User: What surface does this antibody Fv cover on its target, an N-acetyltransferase from the Bacteroidota/Chlorobiota group?

Target: MADYPIRNNPEKKRFELSLDGRIAFVDYILLPTRIIYTHTDVPPALEGRGVGSALARHVLDFAREQGLSVQPLCPFIASYMRRHREEYEDLLAPGFRI

Starting design: VH: QVQLQESGAEVMKPGASVKISCKATGYSITDGPLEWMKQRPGGGLEYIGEIVPGLGKIYYNEKFKGKATFTADTSSNTAYMQLSSLTSEDSAVYYCAREENLAFYWGQGTTLTVSS VL: DIELTQSPATLSVTPGDSVSLSCRASQSVSSALHWYQQKSHEPPRLLIKYASESLSGIPSRFSGSGSGTDFTLSINSVETEDFGMYFCGQGYEAPFTFGGGTKLEIK

Co-folded model of the target and the binder:
């Protein structure tokens, strides 16, 4: 339900959610054919507020909008895709399983 | 066991074209990217590009656009690289490689010699 | 393109010595830096992935460290089977690139 503003920081190659003076983020590697989500960090102070789910949804929606398949090396993003398989399994890069 | 088996050594004349094959066993080439690399006699490695048969997509390093052409035959589980308009600068060992999580697992290599 | 600079070009050692090989990137590659070993007449073999991740079947004397731009491959107590070429390669940005290599040779 929470609609947090999330920005893409292409210089640091990560999506960022700033809240209460803290930053949660998802690191990526962007390739011509795919995007790889490598690490997710949600500061403990932001836990339990839907921040991680908001980030996961945002980065997966970004991949869909850009026509990119997803390599979820980050366990958090992989787990989110698994819990929402019907919605996101079609984004999964060849050779990956959730 | 996953393996990449390349076609044998080639000796070619300048101006010719050559097609190098890379047969995969132990996995389907539709399961991820397959890369091509060049290694000159001095040992330097260059990434030529990749084919992602499962996505129907190809990426060429700009240095090799117009030189290299990638294809794949999923029914024979084989990838191909064609090199055109050969010159002595194309003499090298060519590798195909499977990518797994941005790291490469290499075939045995194909030696190409271009000589008048 | 991201340039990877390896040093030294040649490292002459006696078996039992411990050595470090350097790889420096022209811009940050985060941890997407991999190490390969290539023996004479063989294809490269993956030794270390993501700067420091060990692999099944690779002797524990090989270890990697670093992130960003400065990376090190360490070989603790070199064995005779370790002599050959060592390359770093980055998977952070296409086109993927490799260092020029370090030759590890017997003194």

Model: It covers the strand and loop from Ile29 to Ile36, nearby Lys13 and Leu73, and loops around Gly67 and Pro94. Target residues have no prefix, H: and L: mark the heavy and light chains, and each chain is numbered sequentially. All structures and binding effects here are computed, not measured.

User: What does H:Glu99Asp do?

Model: H:Glu99, in CDR-H3, forms a salt bridge with Arg34. Shortening it is expected to enhance affinity, making this the incumbent, or best design so far. Aspartate keeps the bridge, H:Glu35 gains another to Arg34, H:Asn101 hydrogen-bonds to Gln71, and L:Glu93 packs against Lys13. The shorter acid probably lets its neighbours settle closer.

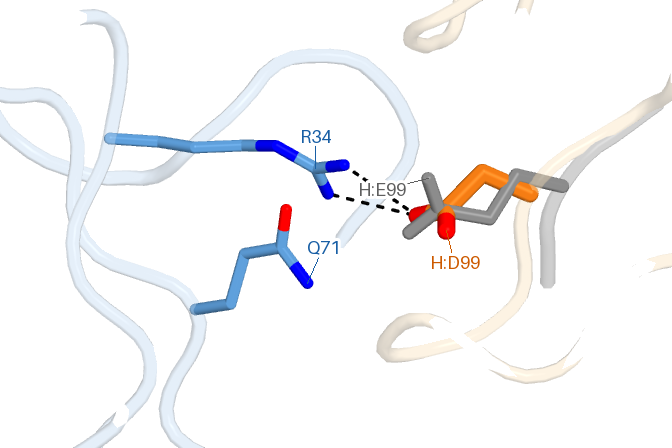
H:Glu99Asp near Arg34 and Gln71, with the old side chain gray, the new one orange and target residues blue. In every panel, a dashed line is a polar contact in that particular model; the description keeps to bonds found in a majority of the models.

User: And the same mutation in CDR-H2, H:Glu50Asp?

Model: H:Glu50 hydrogen-bonds to Thr33 and pairs with Arg34. The modelled interface deteriorates sharply, and no reliable binding mode emerges. Aspartate keeps the charge but may lack the reach.

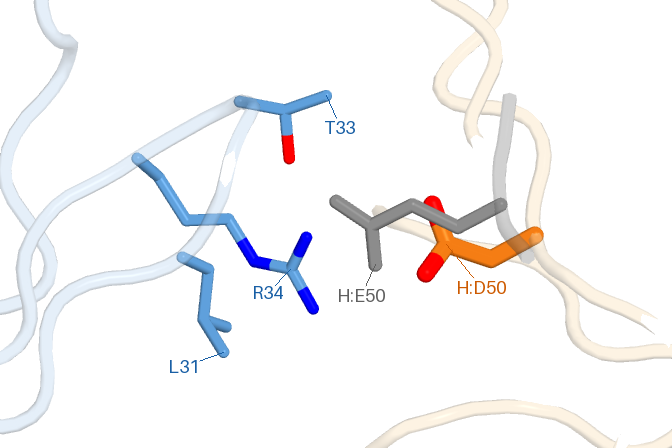
H:Glu50Asp beside Leu31, Thr33 and Arg34.

User: What about L:Tyr50Arg?

Model: This CDR-L2 tyrosine rests against Leu73. The variant is far inferior by the score. Arginine only grazes Thr38 and Leu73, suggesting that a flexible, charged chain covers the leucine less well than a ring.

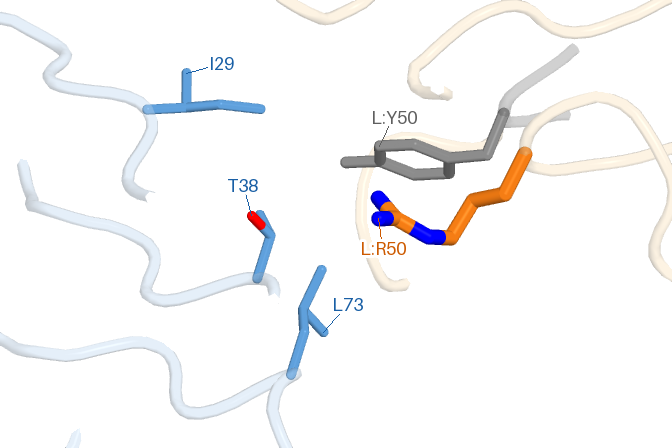
L:Tyr50Arg with Ile29, Thr38 and Leu73.

User: How does H:Asn101Ile + L:Phe96Trp fare?

Model: H:Asn101, in CDR-H3, bonds to Gln71 and touches Leu73, while L:Phe96, in CDR-L3, lies against Leu31. The pair is predicted to be strongly deleterious, leaving the placement uncertain. Isoleucine cannot make that hydrogen bond and tryptophan may crowd its site, but their effects cannot be separated.

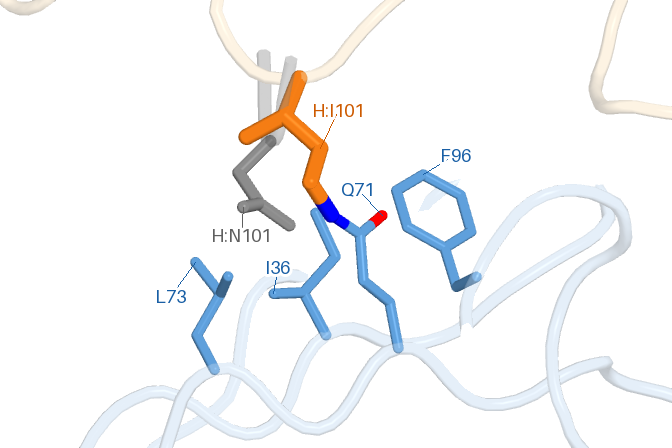
H:Asn101Ile amid target Ile36, Gln71, Leu73 and Phe96.

User: And H:Glu35Met + H:Glu50Leu?

Model: H:Glu35, in CDR-H1, and H:Glu50 both pair with Arg34, and the latter also bonds to Thr33. Replacing them is expected to reduce affinity greatly. No dependable complex forms, plausibly because nonpolar side chains cannot balance the arginine's charge.

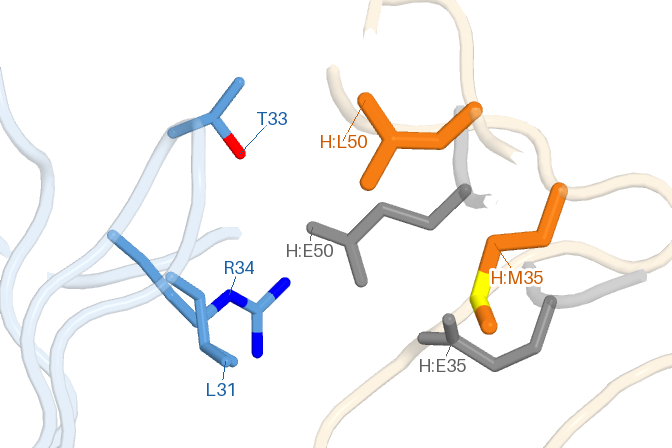
H:Glu35Met + H:Glu50Leu near Leu31, Thr33 and Arg34.

User: What happens with H:Pro33Ser + H:Asn101Arg?

Model: The CDR-H1 proline leans on Arg34, and the asparagine contacts Gln71 and Leu73. By the score, this step is much inferior, with no settled orientation. Serine could loosen its loop, or arginine could suit the largely nonpolar patch poorly.

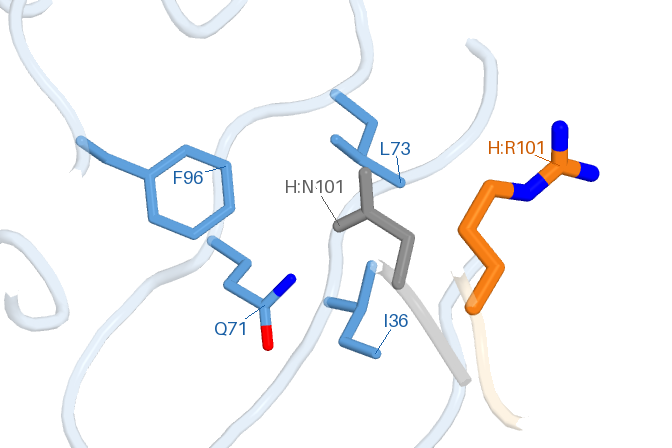
H:Asn101Arg with target Ile36, Gln71, Leu73 and Phe96.

User: What about H:Asn101Trp alone?

Model: It replaces the same contacts with Gln71 and Leu73. The modelled interface deteriorates severely, and the antibody cannot be placed with confidence. The double ring may not fit these surroundings.

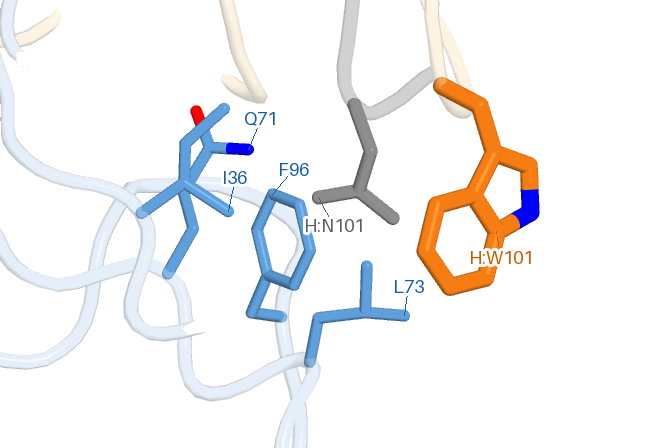
H:Asn101Trp, overlaid on the earlier design's pose, with target Ile36, Gln71, Leu73 and Phe96.

User: And H:Ile58Pro + L:Ala32Lys?

Model: H:Ile58, in CDR-H2, only brushes Thr33, as L:Ala32, in CDR-L1, does Ile29. A large reduction in affinity is expected, and the binding mode is unresolved. Such faint contacts explain little, though proline might distort the backbone or lysine lack room.

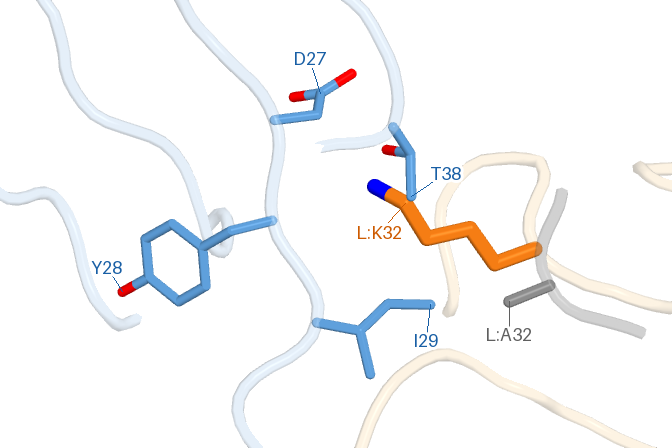
L:Ala32Lys near Asp27, Tyr28, Ile29 and Thr38.

User: How does H:Glu50Tyr do?

Model: The glutamate still engages Thr33 and Arg34. Tyrosine is predicted to be highly deleterious and yields no trustworthy arrangement. A bulky neutral ring probably cannot reproduce the carboxylate's polar contacts.

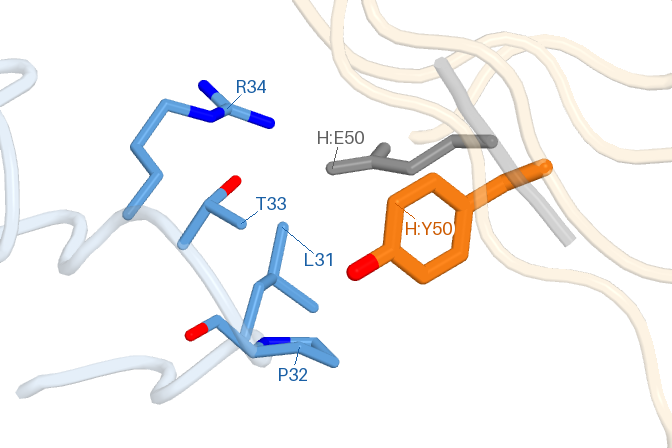
H:Glu50Tyr beside Leu31, Pro32, Thr33 and Arg34.

User: What does L:Ala94Trp change?

Model: In the incumbent, this CDR-L3 alanine just skims Leu31. The mutant is inferior by the score. Tryptophan packs against Pro32 and H:Tyr59 reaches Thr33, but L:Tyr50 leaves Leu73, so the added bulk may lever the light chain out of position.

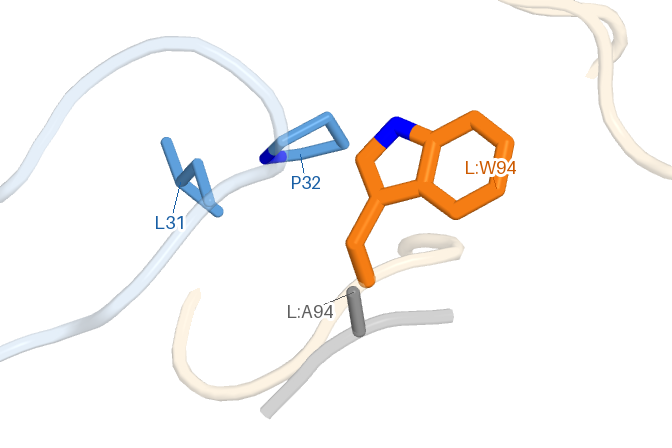
L:Ala94Trp with Leu31 and Pro32.

User: And H:Asp99Thr?

Model: H:Asp99 is salt-bridged to Arg34. This mutation is expected to reduce affinity substantially. Threonine hardly reaches the arginine, and although L:Ala94 meets Pro32, the H:Asn101 bond to Gln71 and the L:Glu93 packing on Lys13 disappear. The negative charge appears to anchor neighbouring contacts too.

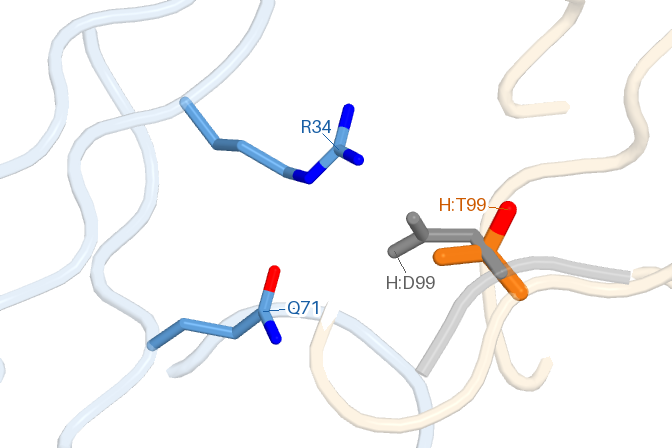
H:Asp99Thr near Arg34 and Gln71.

User: What comes of H:Asn101Tyr + L:Phe96Glu?

Model: The asparagine contacts Gln71 and Leu73, and the phenylalanine touches Leu31. The modelled interface improves, and both mutations enter the incumbent. H:Tyr101 packs against Leu73 and target Phe96, while L:Glu96 adds a salt bridge to Arg34.

The antibody shifts, bringing H:Arg98 onto Pro94, H:Glu50 against Thr33, and H:Lys57 into a hydrogen bond with the Gln66 backbone. Packing is lost between H:Pro33 and Arg34, H:Leu55 and Pro94, and H:Lys57 and Thr33. A ring on the nonpolar patch and another acid by the arginine both make chemical sense, but neither can be credited alone.

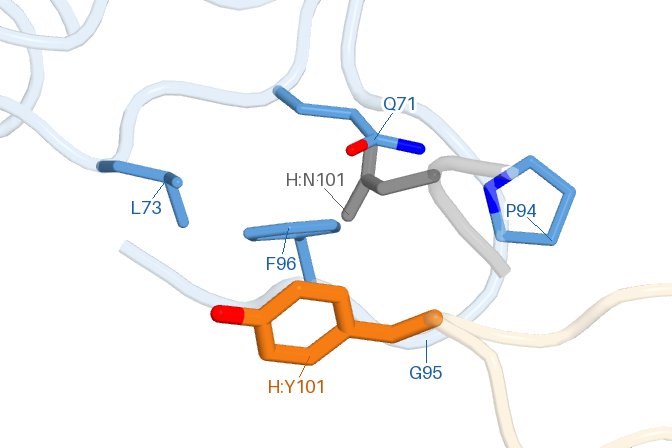
H:Asn101Tyr, with the old binder overlaid on the new pose, near target Gln71, Leu73, Pro94, Gly95 and Phe96.

User: What about H:Leu55Lys?

Model: This CDR-H2 leucine now has only a glancing contact with Gly67. The step is predicted to be beneficial and becomes the incumbent. Lysine makes no lasting target contact, but H:Lys57 packs against Thr33, H:Glu100 against Gly95, and H:Tyr101 against Gln71. H:Glu50 loses its bridge to Arg34, and H:Lys57 its bond to the Gly67 backbone. The gain seems indirect, perhaps because lysine suits an exposed position better.

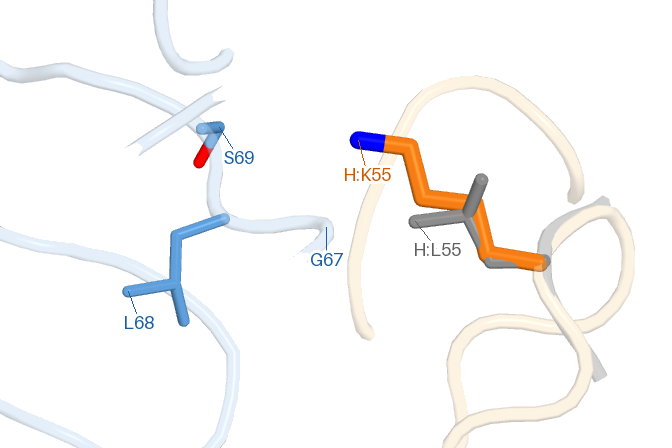
H:Leu55Lys beside Gly67, Leu68 and Ser69.

User: And H:Glu50Thr?

Model: H:Glu50 now hydrogen-bonds to Thr33 and packs against it. The variant is markedly inferior by the score, with no convincing bound position. Even without the salt bridge, glutamate's combination of length and carboxylate seems to matter.

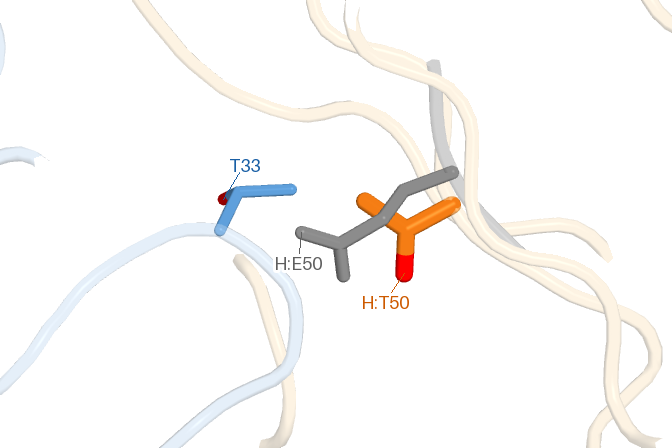
H:Glu50Thr next to Thr33.

User: How does L:Ala94Phe fare?

Model: The alanine now sits against Pro32. The modelled interface deteriorates considerably. Phenylalanine keeps that contact, but the antibody moves, H:Lys57 loses Thr33 and Gln66, and H:Glu100 loses Gly95. As with tryptophan, a large ring here seems to cost contacts elsewhere.

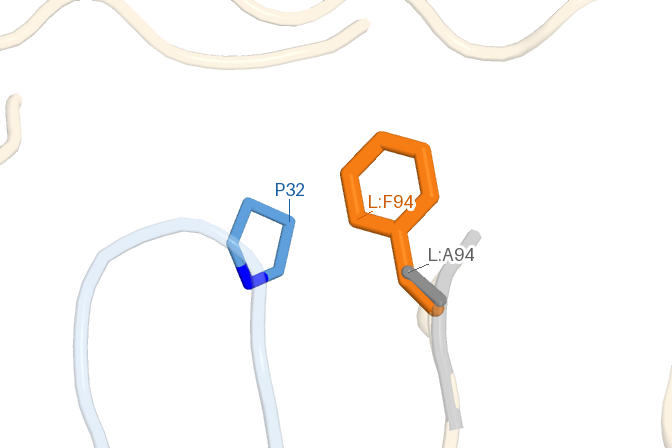
L:Ala94Phe next to Pro32.

User: Which design is best overall, and what does this target want?

Model: The best carries H:Leu55Lys + H:Glu99Asp + H:Asn101Tyr + L:Phe96Glu. It is far superior to the start by the score, and its interface is predicted with confidence.

Final design: VH: QVQLQESGAEVMKPGASVKISCKATGYSITDGPLEWMKQRPGGGLEYIGEIVPGKGKIYYNEKFKGKATFTADTSSNTAYMQLSSLTSEDSAVYYCARDEYLAFYWGQGTTLTVSS VL: DIELTQSPATLSVTPGDSVSLSCRASQSVSSALHWYQQKSHEPPRLLIKYASESLSGIPSRFSGSGSGTDFTLSINSVETEDFGMYFCGQGYEAPETFGGGTKLEIK

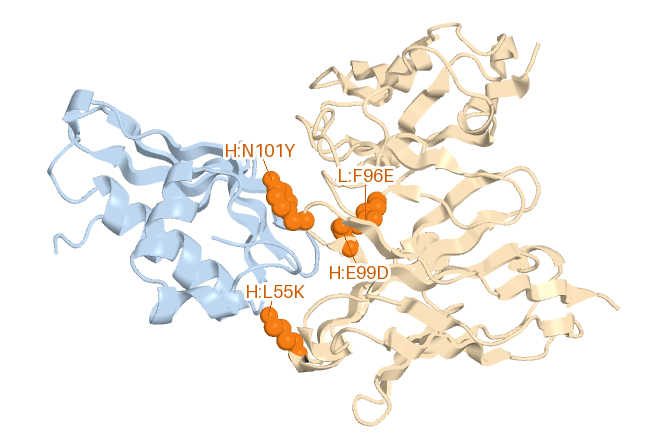
The whole final complex, with the target pale blue, the binder pale orange and side chains that differ from the start as orange spheres.

The predictions favor acids around Arg34, supplied by H:Glu35, H:Asp99 and L:Glu96, and a full-length glutamate at H:50 for Thr33. They favor tyrosines at L:50 and H:101 over Leu73 and Gln71, the latter tested only alongside L:Glu96. A small residue suits L:94 beside Pro32, and lysine is preferred to leucine at H:55. At the edges, L:Tyr92 covers Lys13 and Ile29, L:Glu93 pairs with Lys13, and H:Tyr59 covers Pro32, though no step tests these positions.

The predictions argue against removing acids near Arg34, replacing H:Glu50, or placing arginine at L:50, tryptophan at H:101, or large rings at L:94.